Side-chain substitutions in a nanobody against a STAS domain-containing protein

The surface this nanobody covers combines exposed hydrophobic side chains on a beta strand with polar and charged residues on nearby loops and a helix. It belongs to a STAS domain-containing protein from Vibrionaceae. All structures and binding effects here are computed, not measured, and reflect a prediction model's judgement of the interface.

Target sequence: MSEALSLQQLTNGHYCLSGELDRDTVPAFWSRRADWLPSDKQVVLDLSSLKRVDSAGMAMLLHLQQELNDRQQILMLSNTPSQLSVLLQLSNVESLFTDESASVDGE

Starting nanobody sequence: QLQLVESGGGLVQAGGSMRLSCAASGSIFGVVLGWHRQAPGKQRELVAAINSRVAVPDDSVKGRFTISRDNTKNTVYLQMNSLKVEDTAVYYCARQRANYASGNYWGQGTQVTVSS

Here is the predicted structure of the unmutated complex.
Amino acid sequence: MSEALSLQQLTNGHYCLSGELDRDTVPAFWSRRADWLPSDKQVVLDLSSLKRVDSAGMAMLLHLQQELNDRQQILMLSNTPSQLSVLLQLSNVESLFTDESASVDGE
Amino acid sequence: QLQLVESGGGLVQAGGSMRLSCAASGSIFGVVLGWHRQAPGKQRELVAAINSRVAVPDDSVKGRFTISRDNTKNTVYLQMNSLKVEDTAVYYCARQRANYASGNYWGQGTQVTVSS
Repeated sequence: MSEALSLQQLTNGHYCLSGELDRDTVPAFWSRRADWLPSDKQVVLDLSSLKRVDSAGMAMLLHLQQELNDRQQILMLSNTPSQLSVLLQLSNVESLFTDESASVDGE
Repeated sequence: QLQLVESGGGLVQAGGSMRLSCAASGSIFGVVLGWHRQAPGKQRELVAAINSRVAVPDDSVKGRFTISRDNTKNTVYLQMNSLKVEDTAVYYCARQRANYASGNYWGQGTQVTVSS
């Protein structure tokens, strides 16, 4: 049985966050962060499998960014859902996660 | 597309210092940038990365190399101190990729040669 919110490592430094990232799931998931926090210097978090995200979910990602930064790690988001992108823009914190678009660069 | 141009390399004696520059064609606000290096016959390796909040040097150069940024000049720097012969490599500045399936864009790089 899959959890309502789960983190899975895809390859070194690349993780997938799946399920619902919202006020109902965040408190329990965040409280257990010692069990799932990545140790990689650069962490890419793929959000393509998120079913739902709200402002509590955005806040958790900001806290994750801060916690990783405090550990000298850099967080990057990929495949950010449009609802989350809008929330980030409205909260004036989009710059923390804008590198997701680099996947289309290099042409 | 953000264009990045490396400069500042050259010949330096072991124990010396050198500062590399990475000039961007546009704003680097919100961009994660990294310095990488490739020695002859070796794979390219990350030396240091920087985002808007933190500078993260690789463990192999921690304490000797410092990455920094100047958003008003759209430039990222790599200050290299206490240089060793094993730091000899071509150094590249690149935008860090968020999508693991895509390749990085690499410029021509700048050669750093550390003599004993």

Numbering runs sequentially along each chain, not by an antibody scheme. Each variant is built on and compared with the template, the best design so far.

Binder Pro57 in CDR2 grazes target Lys41, and binder Asn99 in CDR3 has no regular partner. Is P57Y with N99Y a predicted downgrade from the template? No, essentially a lateral move, so neither is kept. Tyr57 still only grazes Lys41, and Tyr99 finds no lasting contact.

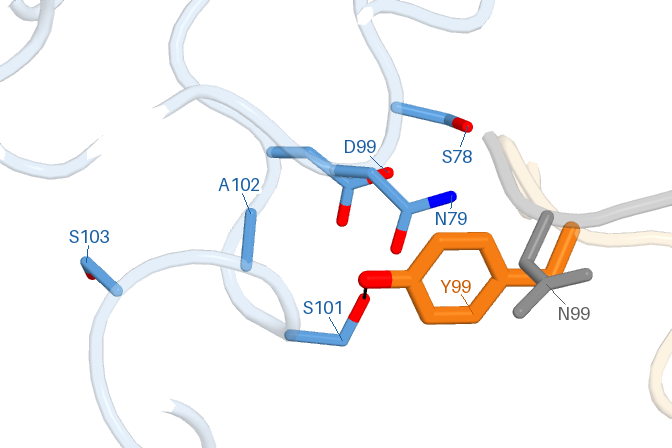
N99Y (old side chain gray, new orange) with target Ser78, Asn79 and Asp99 (blue). Dashes in these pictures mark polar contacts in a single prediction; a bond that most other predictions lack is treated as absent in the text.

Binder Ala101 in CDR3 makes no consistent contact. Is A101D expected to favour or disfavour binding? It does neither, and the template stays. The aspartate also lacks a partner, which probably explains the indifference.

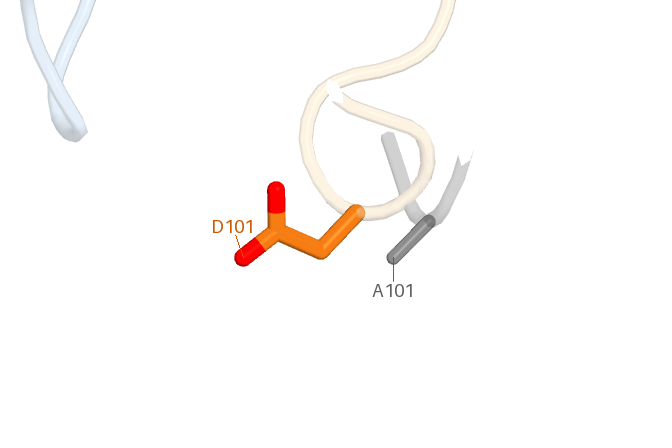
A101D, with the old binder overlaid on the new pose and no target residue close enough to draw.

Binder Val32 in CDR1 rests against target Ile74, Met76 and Asp99, while binder Asn99 is free. Does V32D with N99F weaken or strengthen the modelled grip? It weakens it, and the pair is dropped. The variant cannot be placed reliably. A charge beside hydrophobic residues could be costly, but either substitution may contribute.

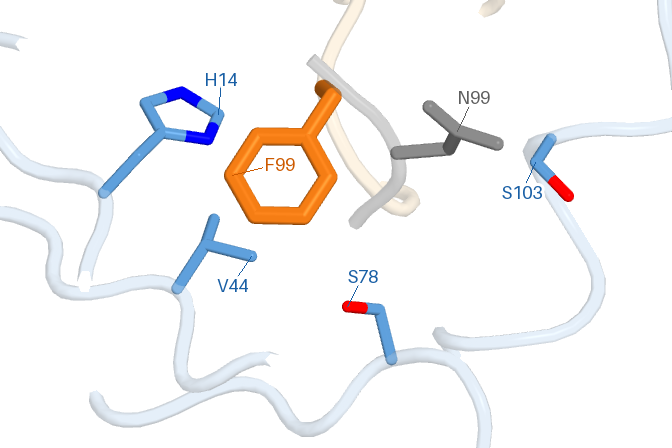
N99F overlaid on the earlier pose, with target His14, Val44, Ser78 and Ser103.

If N99Y alone replaces the binder's unengaged Asn99, is the predicted complex more or less stable? Less stable, with no dependable binding position, so the template stands. Since the same substitution is neutral alongside P57Y, Tyr57 may compensate, though the contacts do not show how.

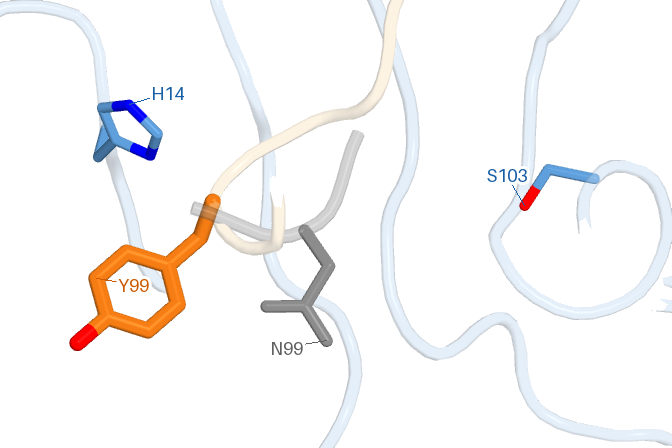
N99Y with target His14 and Ser103.

Binder Asn51 in CDR2 lies against target Ile74, and binder Ala98 in CDR3 against target Glu100. What is the expected outcome of N51R with A98K? Probably diminished binding, and both are discarded. The placement is uncertain, but one or both long, charged side chains may crowd sites that suit smaller ones.

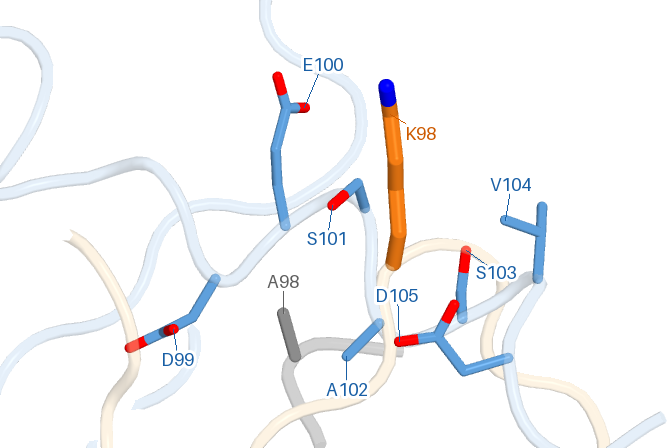
A98K overlaid on the earlier pose, with target Asp99 through Asp105.

In CDR2, binder Val54 meets target Asn69 and Ile74, and binder Val56 meets target Lys41, Gln72 and Ile74. Is V54N with V56Y a gain or a loss for predicted binding? A loss, so both valines stay. No clear arrangement emerges. Added polarity at one site or bulk at the other plausibly spoils the hydrophobic cover over Ile74.

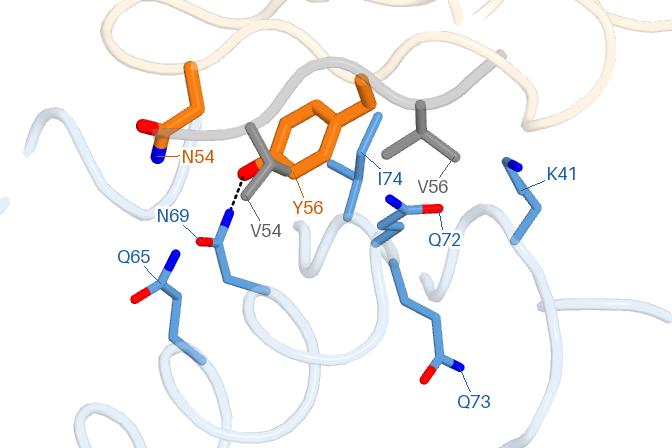
V54N and V56Y with target Lys41, Asn69, Gln72 and Ile74.

N99W puts the largest aromatic side chain in place of the binder's partnerless Asn99. Should it be considered a downgrade? Yes, a predicted downgrade, and it is set aside. Without a trustworthy structure, the contacts offer no explanation.

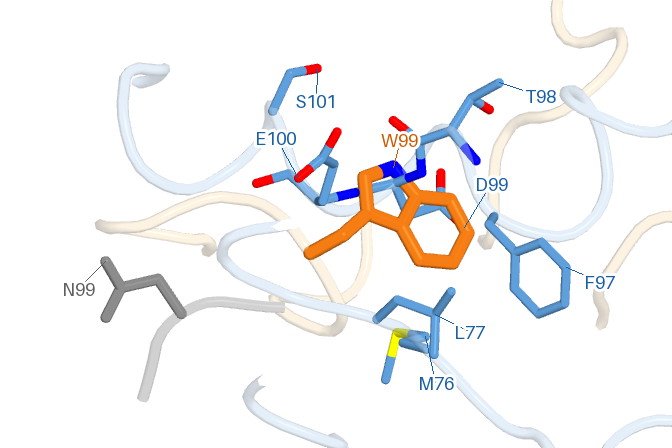
N99W overlaid on the earlier pose, with target Met76, Leu77 and Phe97.

Binder Arg95 in CDR3 skims target Thr98, Asp99, Ser101, Ala102 and Asp105. Does R95L favour or disfavour computed binding? It disfavours binding, so arginine remains. The variant has no settled position, and leucine may forfeit a loose attraction to this acidic stretch.

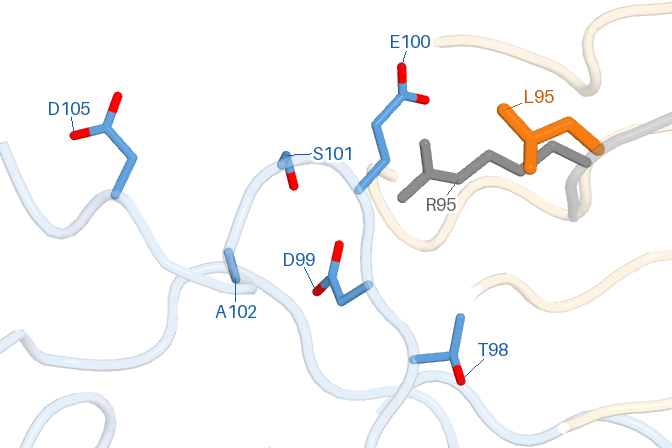
R95L with target Asp99, Glu100 and Asp105.

Binder Phe29 in CDR1 leans on target Ser95, and binder Val32 on target Ile74, Met76 and Asp99. Is F29Y with V32N predicted to weaken or strengthen the grip? It weakens it, and neither is retained. The geometry is unresolved. A polar amide probably suits the hydrophobic patch less than valine does, although the tyrosine may share the blame.

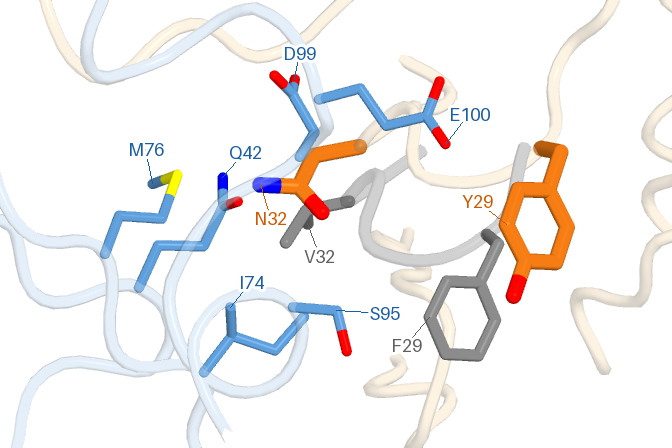
F29Y and V32N with target Ile74, Met76, Ser95 and Asp99.

Binder Asn51 touches target Ile74, and binder Arg95 brushes the target's acidic tail. With N51D and R95Q, is the modelled complex more or less stable? Less stable, leaving the template unchanged. No reliable fit is found. Both substitutions make the binder more negative, which may be unwelcome near an acidic surface.

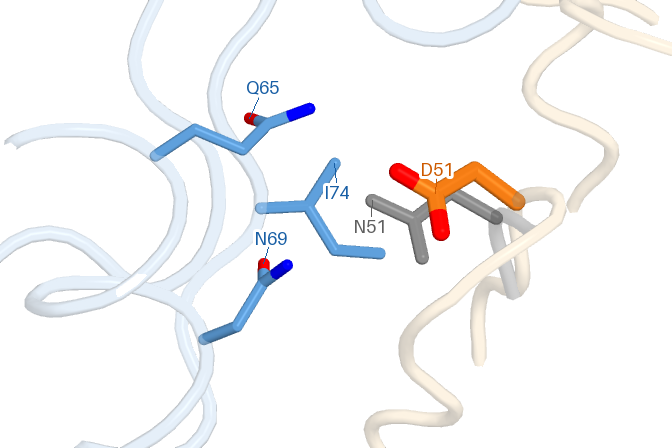
N51D overlaid on the earlier pose, with target Gln65, Asn69 and Ile74.

What is the expected outcome of V32D alone, which removes the binder valine lying on target Ile74, Met76 and Asp99? Probably diminished binding, so it is rejected. Its placement is unclear, but this substitution is enough to do harm. A carboxylate would likely lose water against Ile74 and Met76 and be repelled by Asp99.

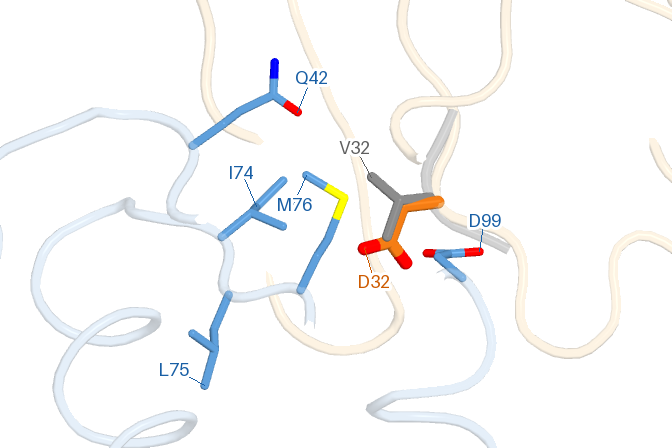
V32D overlaid on the earlier pose, with target Ile74, Met76 and Asp99.

Binder Ser52 in CDR2 has no persistent contact. Is S52L a predicted gain or loss for binding? Neither one, and serine stays. Leucine only just reaches target Ser95, apparently burying too little surface to matter.

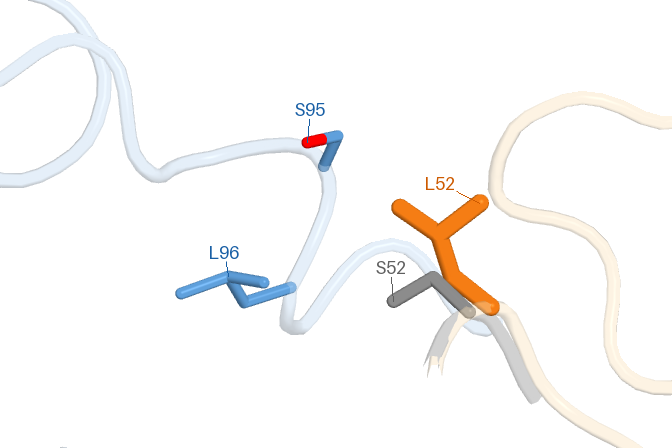
S52L with target Ser95 and Leu96.

Binder Val31 in CDR1 lightly touches target Thr98 and Asp99, binder Pro57 grazes target Lys41, and binder Ala101 is free. Is the combination of V31Y, P57Y and A101D a downgrade? No, a predicted upgrade, and it becomes the template. The new side chains make only glancing contacts: Tyr31 with target Asp105, Tyr57 with target Lys41, and Asp101 with target Leu77. However, the nanobody shifts. Its Tyr100 gains a backbone hydrogen bond to target Thr80 and its Ser102 settles against target Ser78, while its Gln96 loses a hydrogen bond to target Gln42. The benefit may come from this repositioning of CDR3, and no single substitution can claim it.

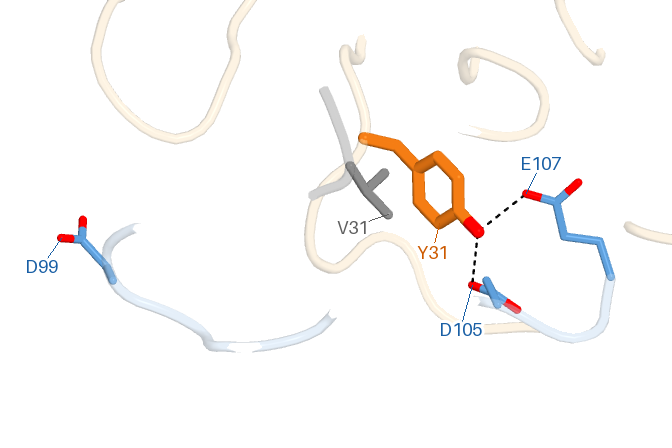
V31Y with target Asp99, Asp105 and Glu107.

Binder Phe29 now lies on target Glu100, Ser101 and Ala102, while binder Tyr100 rests on and hydrogen-bonds to target Thr80. Does F29Q with Y100G favour or disfavour predicted binding? It favours binding, and both are carried forward. Gln29 keeps contact with target Glu100 and Ala102, and the nanobody moves again. Its Gly100 and Ala98 both form backbone-to-backbone hydrogen bonds with target Leu77, its Asn99 meets target Phe97, and its Arg69 forms a salt bridge with target Asp99. Binder Lys62 leaves the like charge of target Lys41, and binder Ser102 leaves target Ser78. Main-chain pairing with the target strand plausibly helps, but the two substitutions' effects cannot be separated.

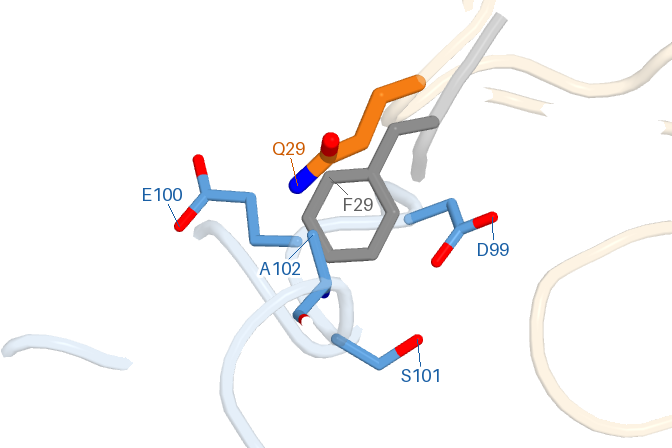
F29Q with target Asp99 through Ala102.

Binder Ile50 in CDR2 scarcely reaches target Ile74. Binder Asn99 touches target Phe97 and hydrogen-bonds to target Glu94 and, through its backbone, Thr80. With I50V and N99Y, is the computed complex more or less stable? More stable, and this is the new template. Val50 remains marginal, whereas Tyr99 nestles against target Leu77, Leu88, Glu94 and Thr98 and hydrogen-bonds to Glu94. The binder loses its Arg69 salt bridge and the contact of its Arg53 with target Asn69. N99Y alone hurts the starting design, so the repositioned loop may now offer the ring a hydrophobic site it previously lacked. I50V could also contribute.

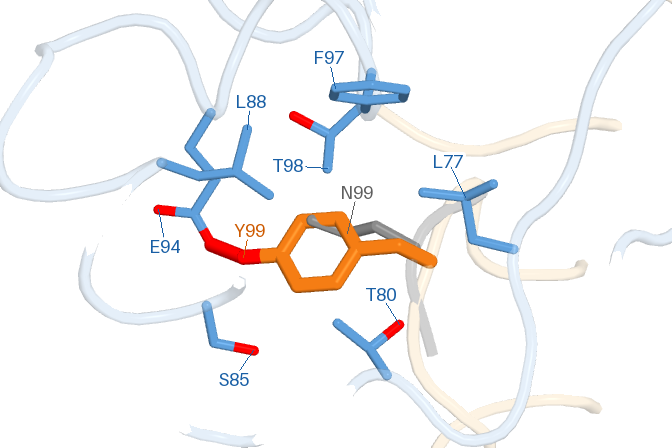
N99Y with target Leu77, Leu88, Glu94 and Thr98.

Binder Tyr57 still only grazes target Lys41. What is the expected outcome of Y57W? Probably diminished binding, so tyrosine is kept. Tryptophan lies against target Gly106 near the chain's end, a contact that does not explain the decline.

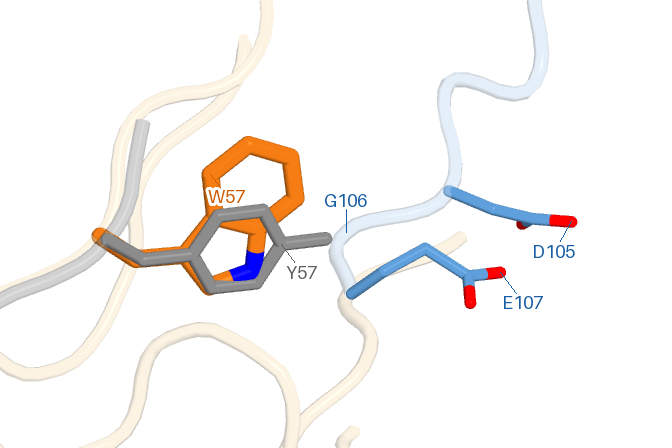
Y57W with target Asp105, Gly106 and Glu107.

Binder Gly100 hydrogen-bonds through its backbone to target Leu77 and Thr80. Is G100Y a gain or a loss for modelled binding? A gain, and it joins the template. Tyr100 lies against target Ser85, Leu88 and Glu94 and hydrogen-bonds to Glu94. Binder Arg97 gains a salt bridge with that same glutamate, and binder Tyr99 a backbone hydrogen bond to target Thr80. Tyrosine here previously sat on Thr80, so its value probably depends on the loop presenting it to the helix bearing target Leu88.

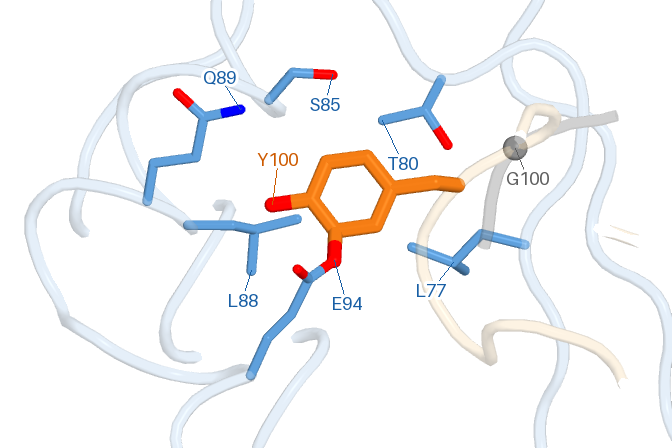
G100Y with target Thr80, Ser85, Leu88 and Glu94.

This last variant is the best overall, carrying F29Q, V31Y, I50V, P57Y, N99Y and A101D, with the original Tyr100 restored. Its predicted binding is far better than that of the starting design, though confidence in the modelled interface is moderate.

Final nanobody sequence: QLQLVESGGGLVQAGGSMRLSCAASGSIQGYVLGWHRQAPGKQRELVAAVNSRVAVYDDSVKGRFTISRDNTKNTVYLQMNSLKVEDTAVYYCARQRAYYDSGNYWGQGTQVTVSS

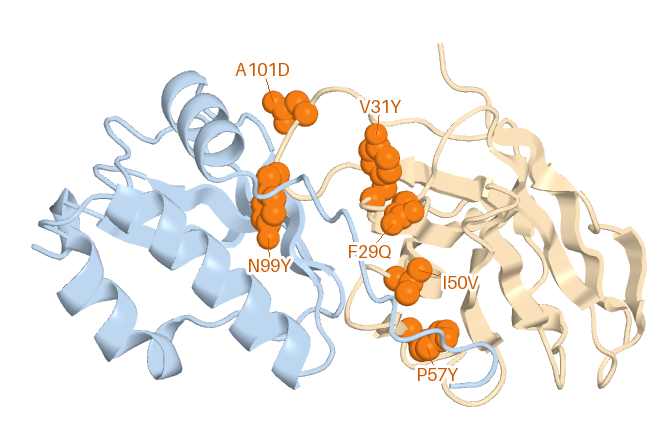
The final complex, with the target pale blue, the binder pale orange and side chains that differ from the start as orange spheres.

The predictions favour a binder that covers target Ile74 and Met76 with compact, uncharged side chains. Binder Val32, Asn51, Val54 and Val56 surround the isoleucine, while Val32 and Gln96 cover the methionine. CDR3 carries much of the rest. Binder Ala98 pairs its backbone with target Leu77, Arg97 supplies a positive charge for target Glu94, and Asp101 hydrogen-bonds to the backbone of target Asn79 and Thr80. Once the loop lies along the strand, tyrosines suit binder positions 99 and 100, offering both a ring and a hydrogen-bonding group. In the final model, Tyr99 contacts target Leu62, Leu77 and Val93 and bonds to target Gln65, while Tyr100 engages target Ser85, Leu88 and Glu94.

The predictions disfavour aspartate at binder position 32, leucine in place of Arg95, tryptophan at 57, and a lone aromatic substitution at 99 before the loop has moved. Less directly, since the evidence comes from paired substitutions, they argue against charge at binder position 51 and against trading the valines around target Ile74 for polar or bulky residues.